# A minibinder against a DUF2487 domain-containing protein from Bacillaceae

Target sequence: MQWNKQDLGQYLTAEEYIDTLLIPLVPISLATGEDMVKGAGQMETTNIFVKEMEKQYKGRIFLLPIYSYLSSPDLEAEAVRLNKWVENACQRPFRHVFFFTFDHQWKKQERLLSGNLLWLPSIKADDIQSKETKAVVNDQVSQLTELIKSYW

Starting binder: SELNREIVREVEAALRFARRVLREYKVSKKTRKYINKIIKETEKYLNKFLDLTADGDYDEDEANFALYTAYLKAKLLRVVAEKVVNQ

The predicted pose of the binder on its target:
């Protein structure tokens, strides 16, 4: 399930079966043009990953829109905010909460999150649509979904 | 890099934990086979990373792919081994 009117119509009829929340986390930096381009690429790659992960388990994963924040060496304030989102989500029958990110700062501050962090190092790809890149993405998505399934 | 060294240590710790669980807990034949499969795959990719980075001139993308594959398998390994402990 994704965050749109059609999917929400289906979700509200079967809430207990769609028990796994997936929250993508993407940092934004406007410090330099290079940072902006790199961050936009990371956003695009994150969308590809989380959409493929949701697609594997459409009947169980609920994918939220990307949570965007200012890039920072300290994410404590963002963690407090995200943990309130998790608290709010507990009003629905979600049994599992995952955060997905390429931002290594979350890996360092993982203990602050009220959920399971799925972190990967950044993927550098000149053409995210190339056959070679799609094969790598599909393989990594398969491993991420096997990991998510292990919590079920 | 410091991040890569942290990931290597985390992967190695997961391998040690899983092996300790196989020695010290009752593990069904099916679960033992599955844990051992994950151990072998985790070591394969960790060793590939270590071999690629042993030289000063290596393909960074190939090395990163190997390391983060080992990392994902190590996280899976820890979850599966923890289920044995908590059964």
């Amino acid at each position: 399930m994704q965050w749109n009117k059609q999917d929400l119509g289906q979700y509200l009829t079967a809430e207990e079966y769609i028990d796994t929340l997936l929250i993508p986390l993407v940092p934004i930096s406007l410090a330099t043009g290079e940072d902006m381009v790199k961050g936009a690429g990371q956003m695009e790659t994150t969308n590809i990953f989380v959409k493929e992960m949701e697609k594997q388990y459409k009947g169980r994963i609920f994918l939220l829109p990307i949570y965007s924040y200012l890039s920072s060496p300290d994410l404590e304030a963002e963690a407090v905010r995200l943990n309130k989102w998790v608290e709010n989500a507990c009003q629905r029958p979600f049994r599992h909460v995952f955060f997905f990110t390429f931002d290594h700062q979350w890996k360092k501050q993982e203990r602050l999150l009220s959920g399971n962090l799925l972190w990967l190092p950044s993927i550098k790809a000149d053409d995210i649509q190339s056959k070679e890149t799609k094969a790598v993405v599909n393989d990594q998505v398969s491993q991420l979904t096997e990991l998510i399934k292990s919590y079920w | 890099s410091e991040l890569n060294r942290e990931i290597v240590r985390e992967v190695e710790a997961a391998l040690r934990f899983a092996r300790r669980v196989l020695r010290e807990y009752k593990v069904s034949k099916k679960t033992r086979k599955y844990i051992n499969k994950i151990i072998k795959e985790t070591e394969k990719y960790l060793n590939k990373f270590l071999d690629l980075t042993a030289d000063g001139d290596y393909d960074e993308d190939e090395a990163n792919f190997a390391l983060y594959t080992a990392y994902l398998k190590a996280k899976l390994l820890r979850v599966v081994a923890e289920k044995v402990v908590n059964q």

Every structure and outcome here reflects a computed view of the interface, with nothing measured at the bench.

## Contacts with target S150 and W119

Step 1 was Y34->N with K83->Q: predicted binding improved over the starting binder. On binder helix 2, Y34 had hydrogen-bonded to target E146, whereas N34 made no lasting contact. On helix 3, Q83 kept the lysine's hydrogen bond to the backbone of target S150. The bond to E146 seemed dispensable, though these contacts did not explain the gain. This became the parent sequence.

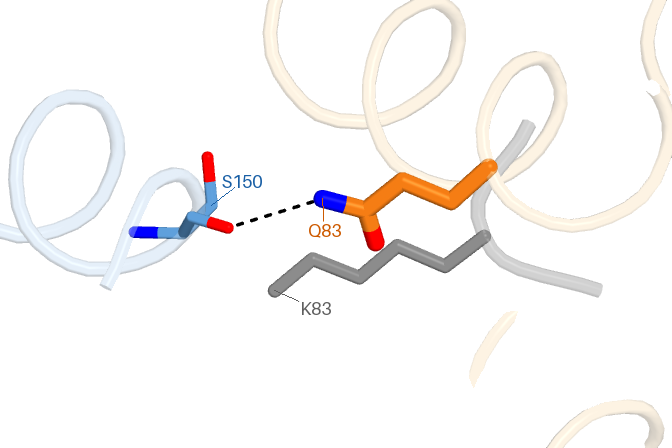
K83->Q beside target S150, with the old side chain gray, the new one orange and the target blue. The close-ups each come from a single predicted structure, whose polar contacts are dashed; the discussion ignores those that don't recur across predictions.

In step 2, L3->I, F65->L, Y71->F and Q83->K did not appreciably alter predicted binding. Binder I3, on helix 1, still lay against target H104 and W119, F71 against target K107 and W119, and K83 bonded to target S150. The smaller L65 kept target V136 but lost D139, while binder T69 gained a hydrogen bond to target Q140. Most contacts survived these conservative changes, and the parent stayed.

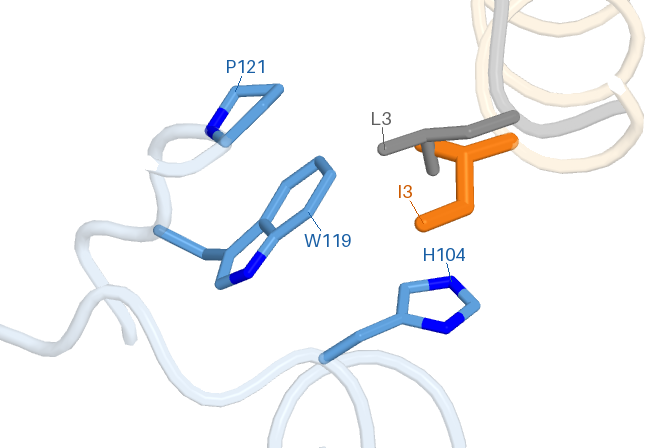
L3->I with target H104, W119 and P121.

With only Y71->F and Q83->K, in step 3, the binder was predicted to grip the target worse. Both positions kept their partners, and binder T69 gained packing against target Q143, so the decline had no obvious cause. Comparison with step 2 suggested that I3, L65 or both had offset this pair's cost. The pair was set aside.

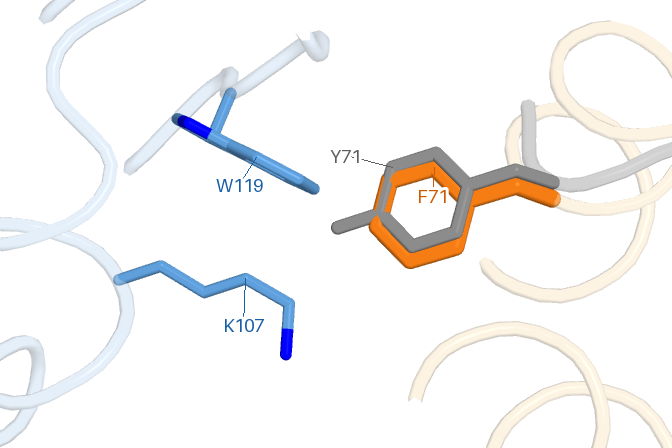
Y71->F with target K107 and W119.

## Binder helices 1 and 3, around target K124, K107 and L120

When step 4 introduced L52->I, N64->E and K73->N, the model showed much looser binding. Binder E64 formed a new salt bridge with target K124, position 52 remained off the interface, and position 73 only grazed target Q143. The contacts left the loss unexplained, although isoleucine and asparagine suit helices less well than the residues they replaced. The parent was kept.

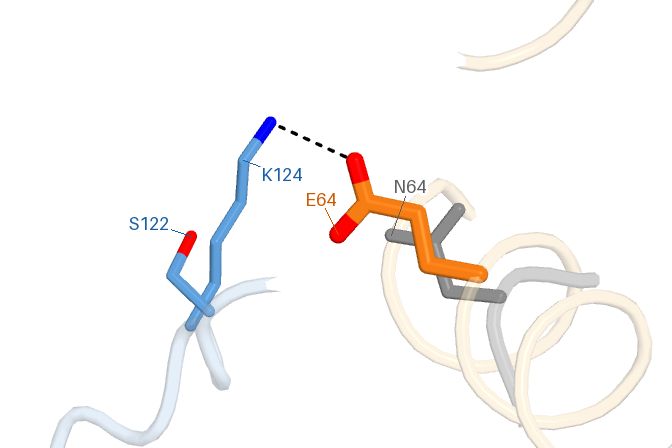
N64->E with target S122 and K124.

Step 5 was F65->Q with Y71->Q: predicted binding deteriorated sharply versus the parent, and the binder docked differently. Binder F65 had rested on target V136 and D139, but Q65 lay on target W119. Binder Q71 hydrogen-bonded to target K107 and no longer covered W119. Replacing both rings with flexible, polar side chains probably removed surface that held helix 3 in place. Neither was retained.

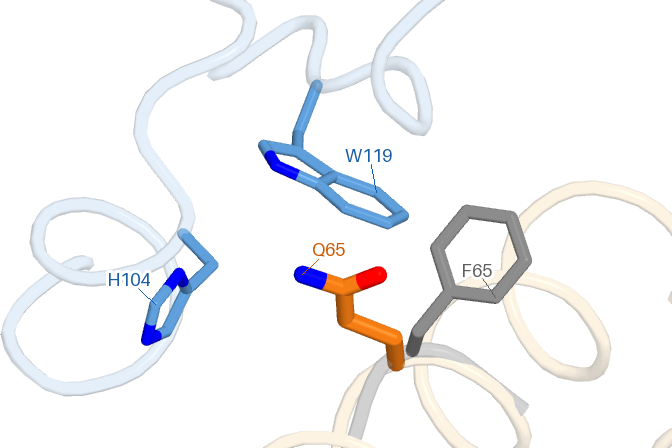
F65->Q with target H104 and W119, the old binder laid onto the new pose.

In step 6, E6->R, I7->V, E10->L and Q83->R greatly reduced predicted binding, and the model could not place the binder reliably. In the parent, E6 and E10 both formed salt bridges with target K107, E6 also bonded to target H104, I7 touched target W119, and Q83 bonded to target S150. Removing both acids and putting an arginine near the target's lysine may have turned attraction into repulsion. The variant was dropped.

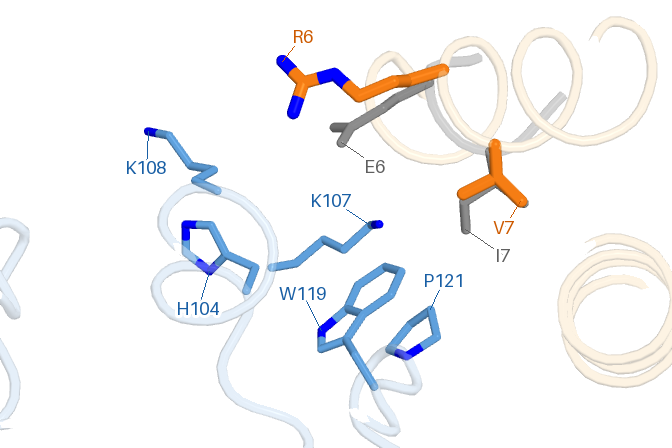
E6->R and I7->V with target H104, K107, K108, W119 and P121.

With I7->V and Y71->F, in step 7, the modelled grip was far worse. Both binder residues still touched target W119, and F71 still touched target K107, so no lost partner accounted for it. Valine is one carbon shorter than isoleucine and perhaps fitted the tryptophan less snugly, but its effect was not isolated. The parent stood.

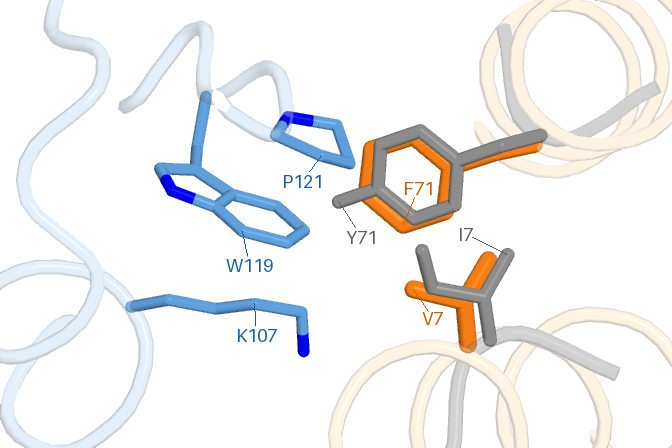
Y71->F and I7->V with target K107, W119 and P121.

Introducing Y71->F and L72->I in step 8 gave much looser predicted binding. F71 kept the tyrosine's partners, while I72 retained target L120, Q143 and L144 but lost Q140. Binder F65 picked up Q140, and binder K73 gained a hydrogen bond to Q143 and a salt bridge to target E146. These additions did not rescue the variant, which was discarded. Isoleucine, branching nearer the backbone, may have fitted this hydrophobic patch less well than leucine.

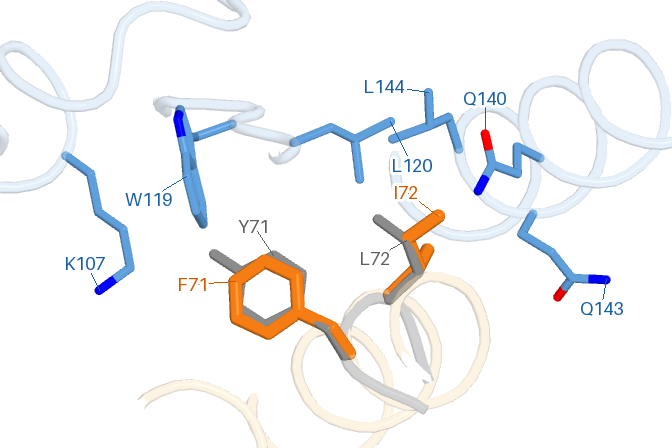
L72->I and Y71->F with target K107, W119, L120, Q140, Q143 and L144.

## The target helix carrying Q143 and L147

Step 9 was E10->R, E60->T and L76->I: predicted binding fell far below the parent's, with no dependable docking. Binder E10 had paired with target K107, E60 had no stable partner, and L76 had lain on target E146 and L147. Charge reversal opposite K107 was a plausible cause, though untested alone. The parent was unchanged.

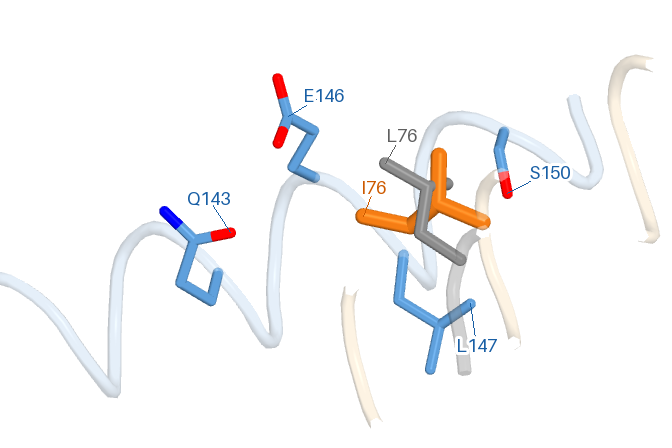
L76->I with target Q143, E146, L147 and S150.

In step 10, N34->R, K75->A and L76->I boosted predicted binding. Binder R34 just reached target S150, A75 kept the lysine's contact with target L147, and I76 kept target E146 and L147. Elsewhere, binder Y71 gained a hydrogen bond to target K107, V79 gained packing on S150, and E6 lost its salt bridge to K107. A small, helix-favoring alanine may have suited L147 better than a long, charged lysine, though credit belonged to the set. I76 was evidently acceptable here, which cast more suspicion on the other mutations of step 9. All three entered the parent sequence.

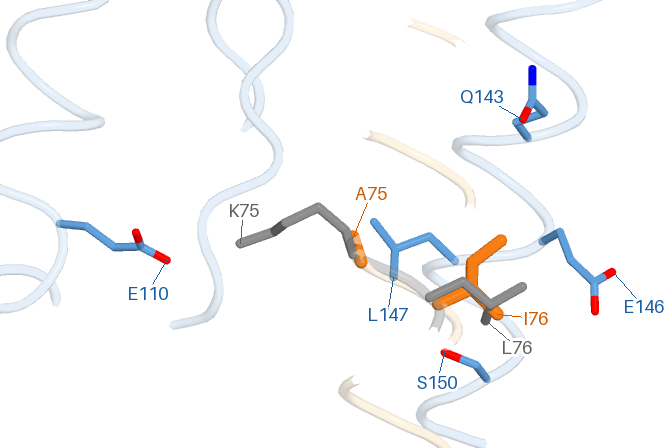
L76->I and K75->A with target E110, Q143, E146, L147 and S150.

With L3->F, E60->L, F65->L and V79->F, in step 11, the binder was expected to grip far worse, and its position became uncertain. In the parent, L3 sat on target H104 and W119, F65 on target V136 and D139, and V79 on target S150 and Y151, while E60 made no lasting contact. Since L65 had been tolerated in step 2, crowding by the new rings at 3 or 79 seemed a likelier cause. Nothing was carried forward.

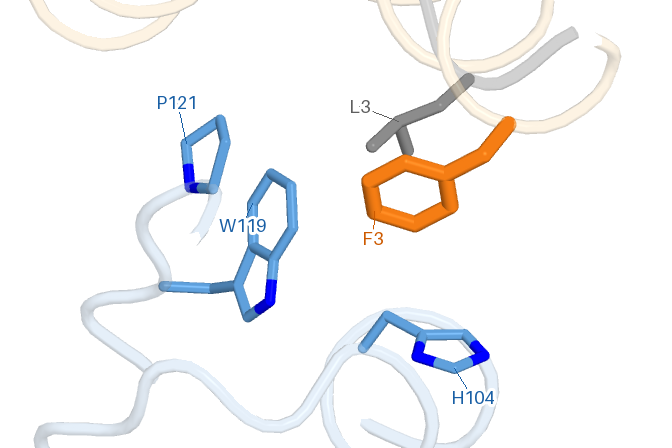
L3->F with target H104, W119 and P121.

When step 12 brought in E10->P, R34->K, L72->Q and K73->M, the prediction was much looser binding in a different orientation. Binder P10 lost the salt bridge to target K107, and proline tends to break helices. Binder Q72 left target L120, Q143 and L144, touching I123 and hydrogen-bonding to Q140 and the P121 backbone instead. Binder M73 moved onto target Q140, and K34 only brushed target E146, L147 and S150. The new polar bonds apparently could not replace the original anchors, and the parent stayed.

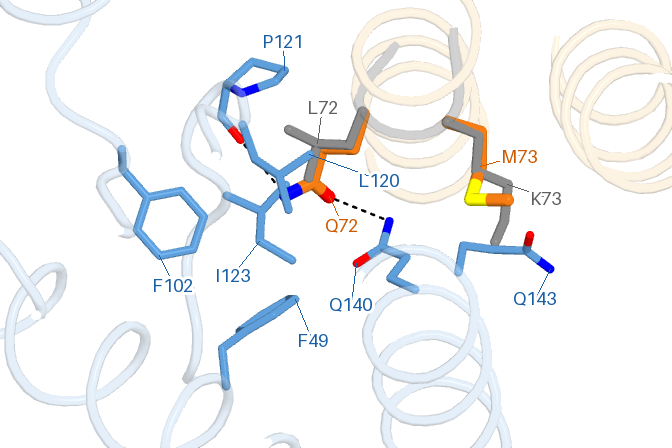
L72->Q and K73->M with target F49, F102, L120, P121, I123, Q140 and Q143, the old binder laid onto the new pose.

## The patch around target H104, W119 and P121

Step 13 was L3->E, K73->Y and A75->L: predicted binding deteriorated greatly, and no trustworthy placement emerged. Binder L3 had covered target H104 and W119, K73 had skimmed target Q143, and A75 had met target L147. A charge against the tryptophan, or added bulk on helix 3, could have been responsible. The variant was dropped.

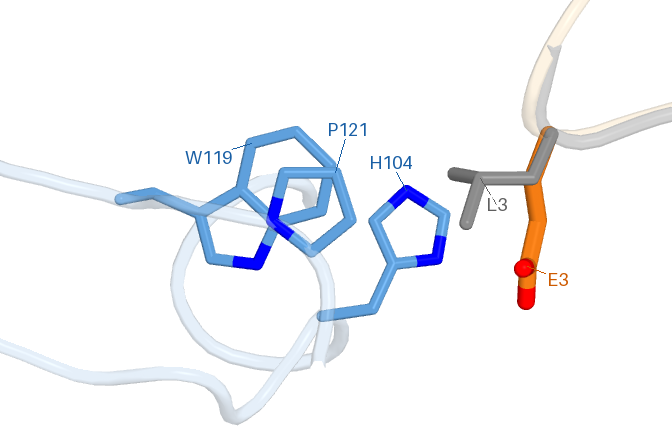
L3->E with target H104, W119 and P121, the variant laid onto the parent's pose.

In step 14, L3->I, E62->K, Y71->F and Q83->K strengthened predicted binding. Binder I3 added target P121 to H104 and W119, and K83 added packing on target Y151 to its S150 backbone bond. Binder F71 stayed on W119 but, lacking a hydroxyl, lost the bond to target K107, while position 62 remained off the interface. Broader packing at both ends of the site may have outweighed that loss. F71 and K83 had fared worse in step 3, so their value seemed to depend on the surrounding sequence. All four joined the parent.

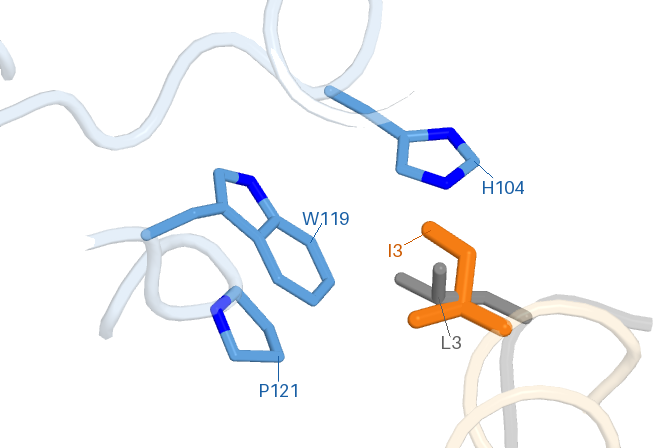
L3->I with target H104, W119 and P121.

With L50->Y, F65->L and N86->D, in step 15, the modelled grip was about the same. Binder positions 50 and 86 had no stable target partner before or after. L65 again kept target V136 and gave up D139, suggesting that hydrophobic contact mattered more here than the ring itself. The parent was retained.

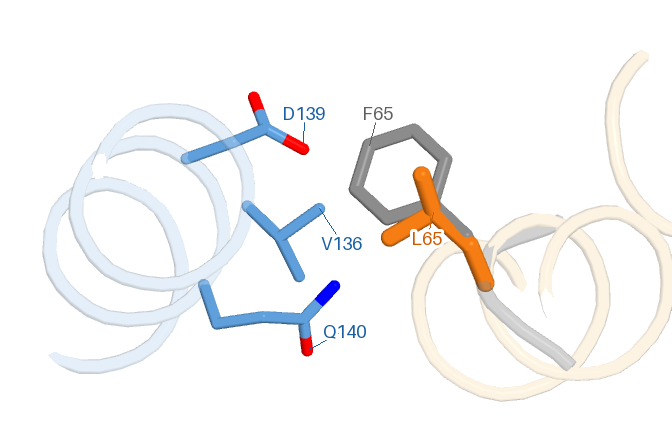
F65->L with target V136, D139 and Q140.

Introducing I3->R, E10->L, D61->G and K83->Q in step 16 led to far looser predicted binding. Binder R3 kept only target W119, L10 merely grazed target K107 in place of the salt bridge, and Q83 kept the target S150 bond but lost Y151. Binder G61 remained off the interface but may have made its helix more flexible. The weakened hold of helix 1 was a plausible explanation, and the parent stood.

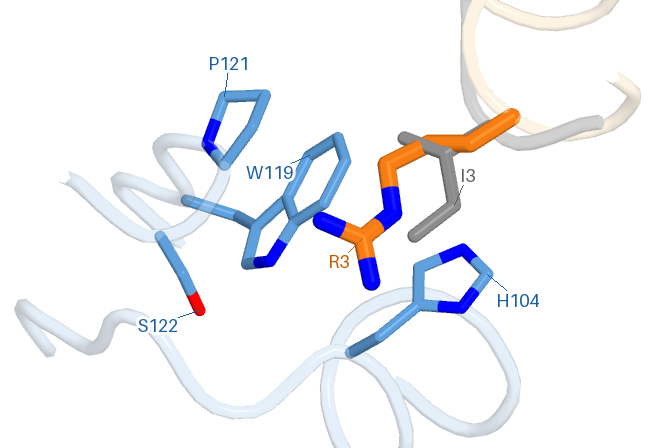
I3->R with target H104, W119, P121 and S122.

## The interface as a whole

The best design came from step 14. It had a confidently modelled interface and was predicted to bind far better than the starting binder. It carried L3->I, Y34->R, E62->K, Y71->F, K75->A and L76->I, with position 83 back at lysine.

Final binder: SEINREIVREVEAALRFARRVLREYKVSKKTRKRINKIIKETEKYLNKFLDLTADGDYDEDKANFALYTAFLKAAILRVVAEKVVNQ

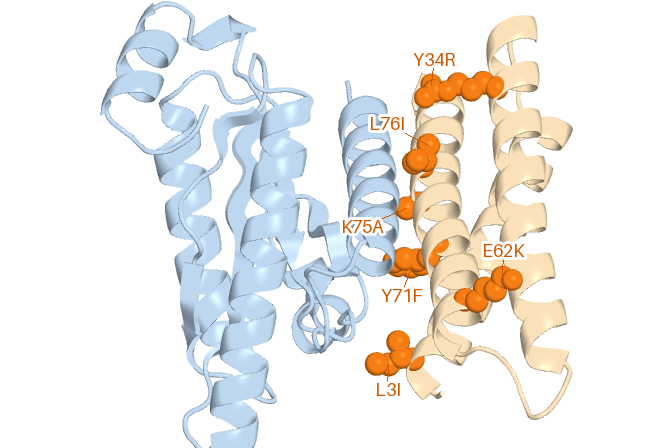
The final complex, with the target pale blue, the binder pale orange and the side chains that differ from the start as orange spheres.

Because mutations always came in groups, each preference was an inference. The predictions favored hydrophobic cover over target W119 and P121, supplied by isoleucines at binder positions 3 and 7 and aromatic rings at 68 and 71. Beside that patch, they favored glutamates at binder 6 and 10, facing target H104 and K107. Every variant that replaced E10 fared far worse.

Along binder helix 3, they favored phenylalanine or leucine at 65 against target V136, and leucine at 72 against target L120 and L144. The best design met target L147 with binder A75 and I76, and target S150 and Y151 with V79. At binder 83, lysine or glutamine could bond to the S150 backbone, with lysine also able to reach Y151.

The predictions disfavored variants with charged or aromatic residues at binder 3, valine at 7, glutamines at 65 and 71, isoleucine or glutamine at 72, or added bulk at 75 or 79. New salt bridges and hydrogen bonds were not enough to rescue a variant, so preserving the hydrophobic fit and the salt bridge to target K107 appeared to come first.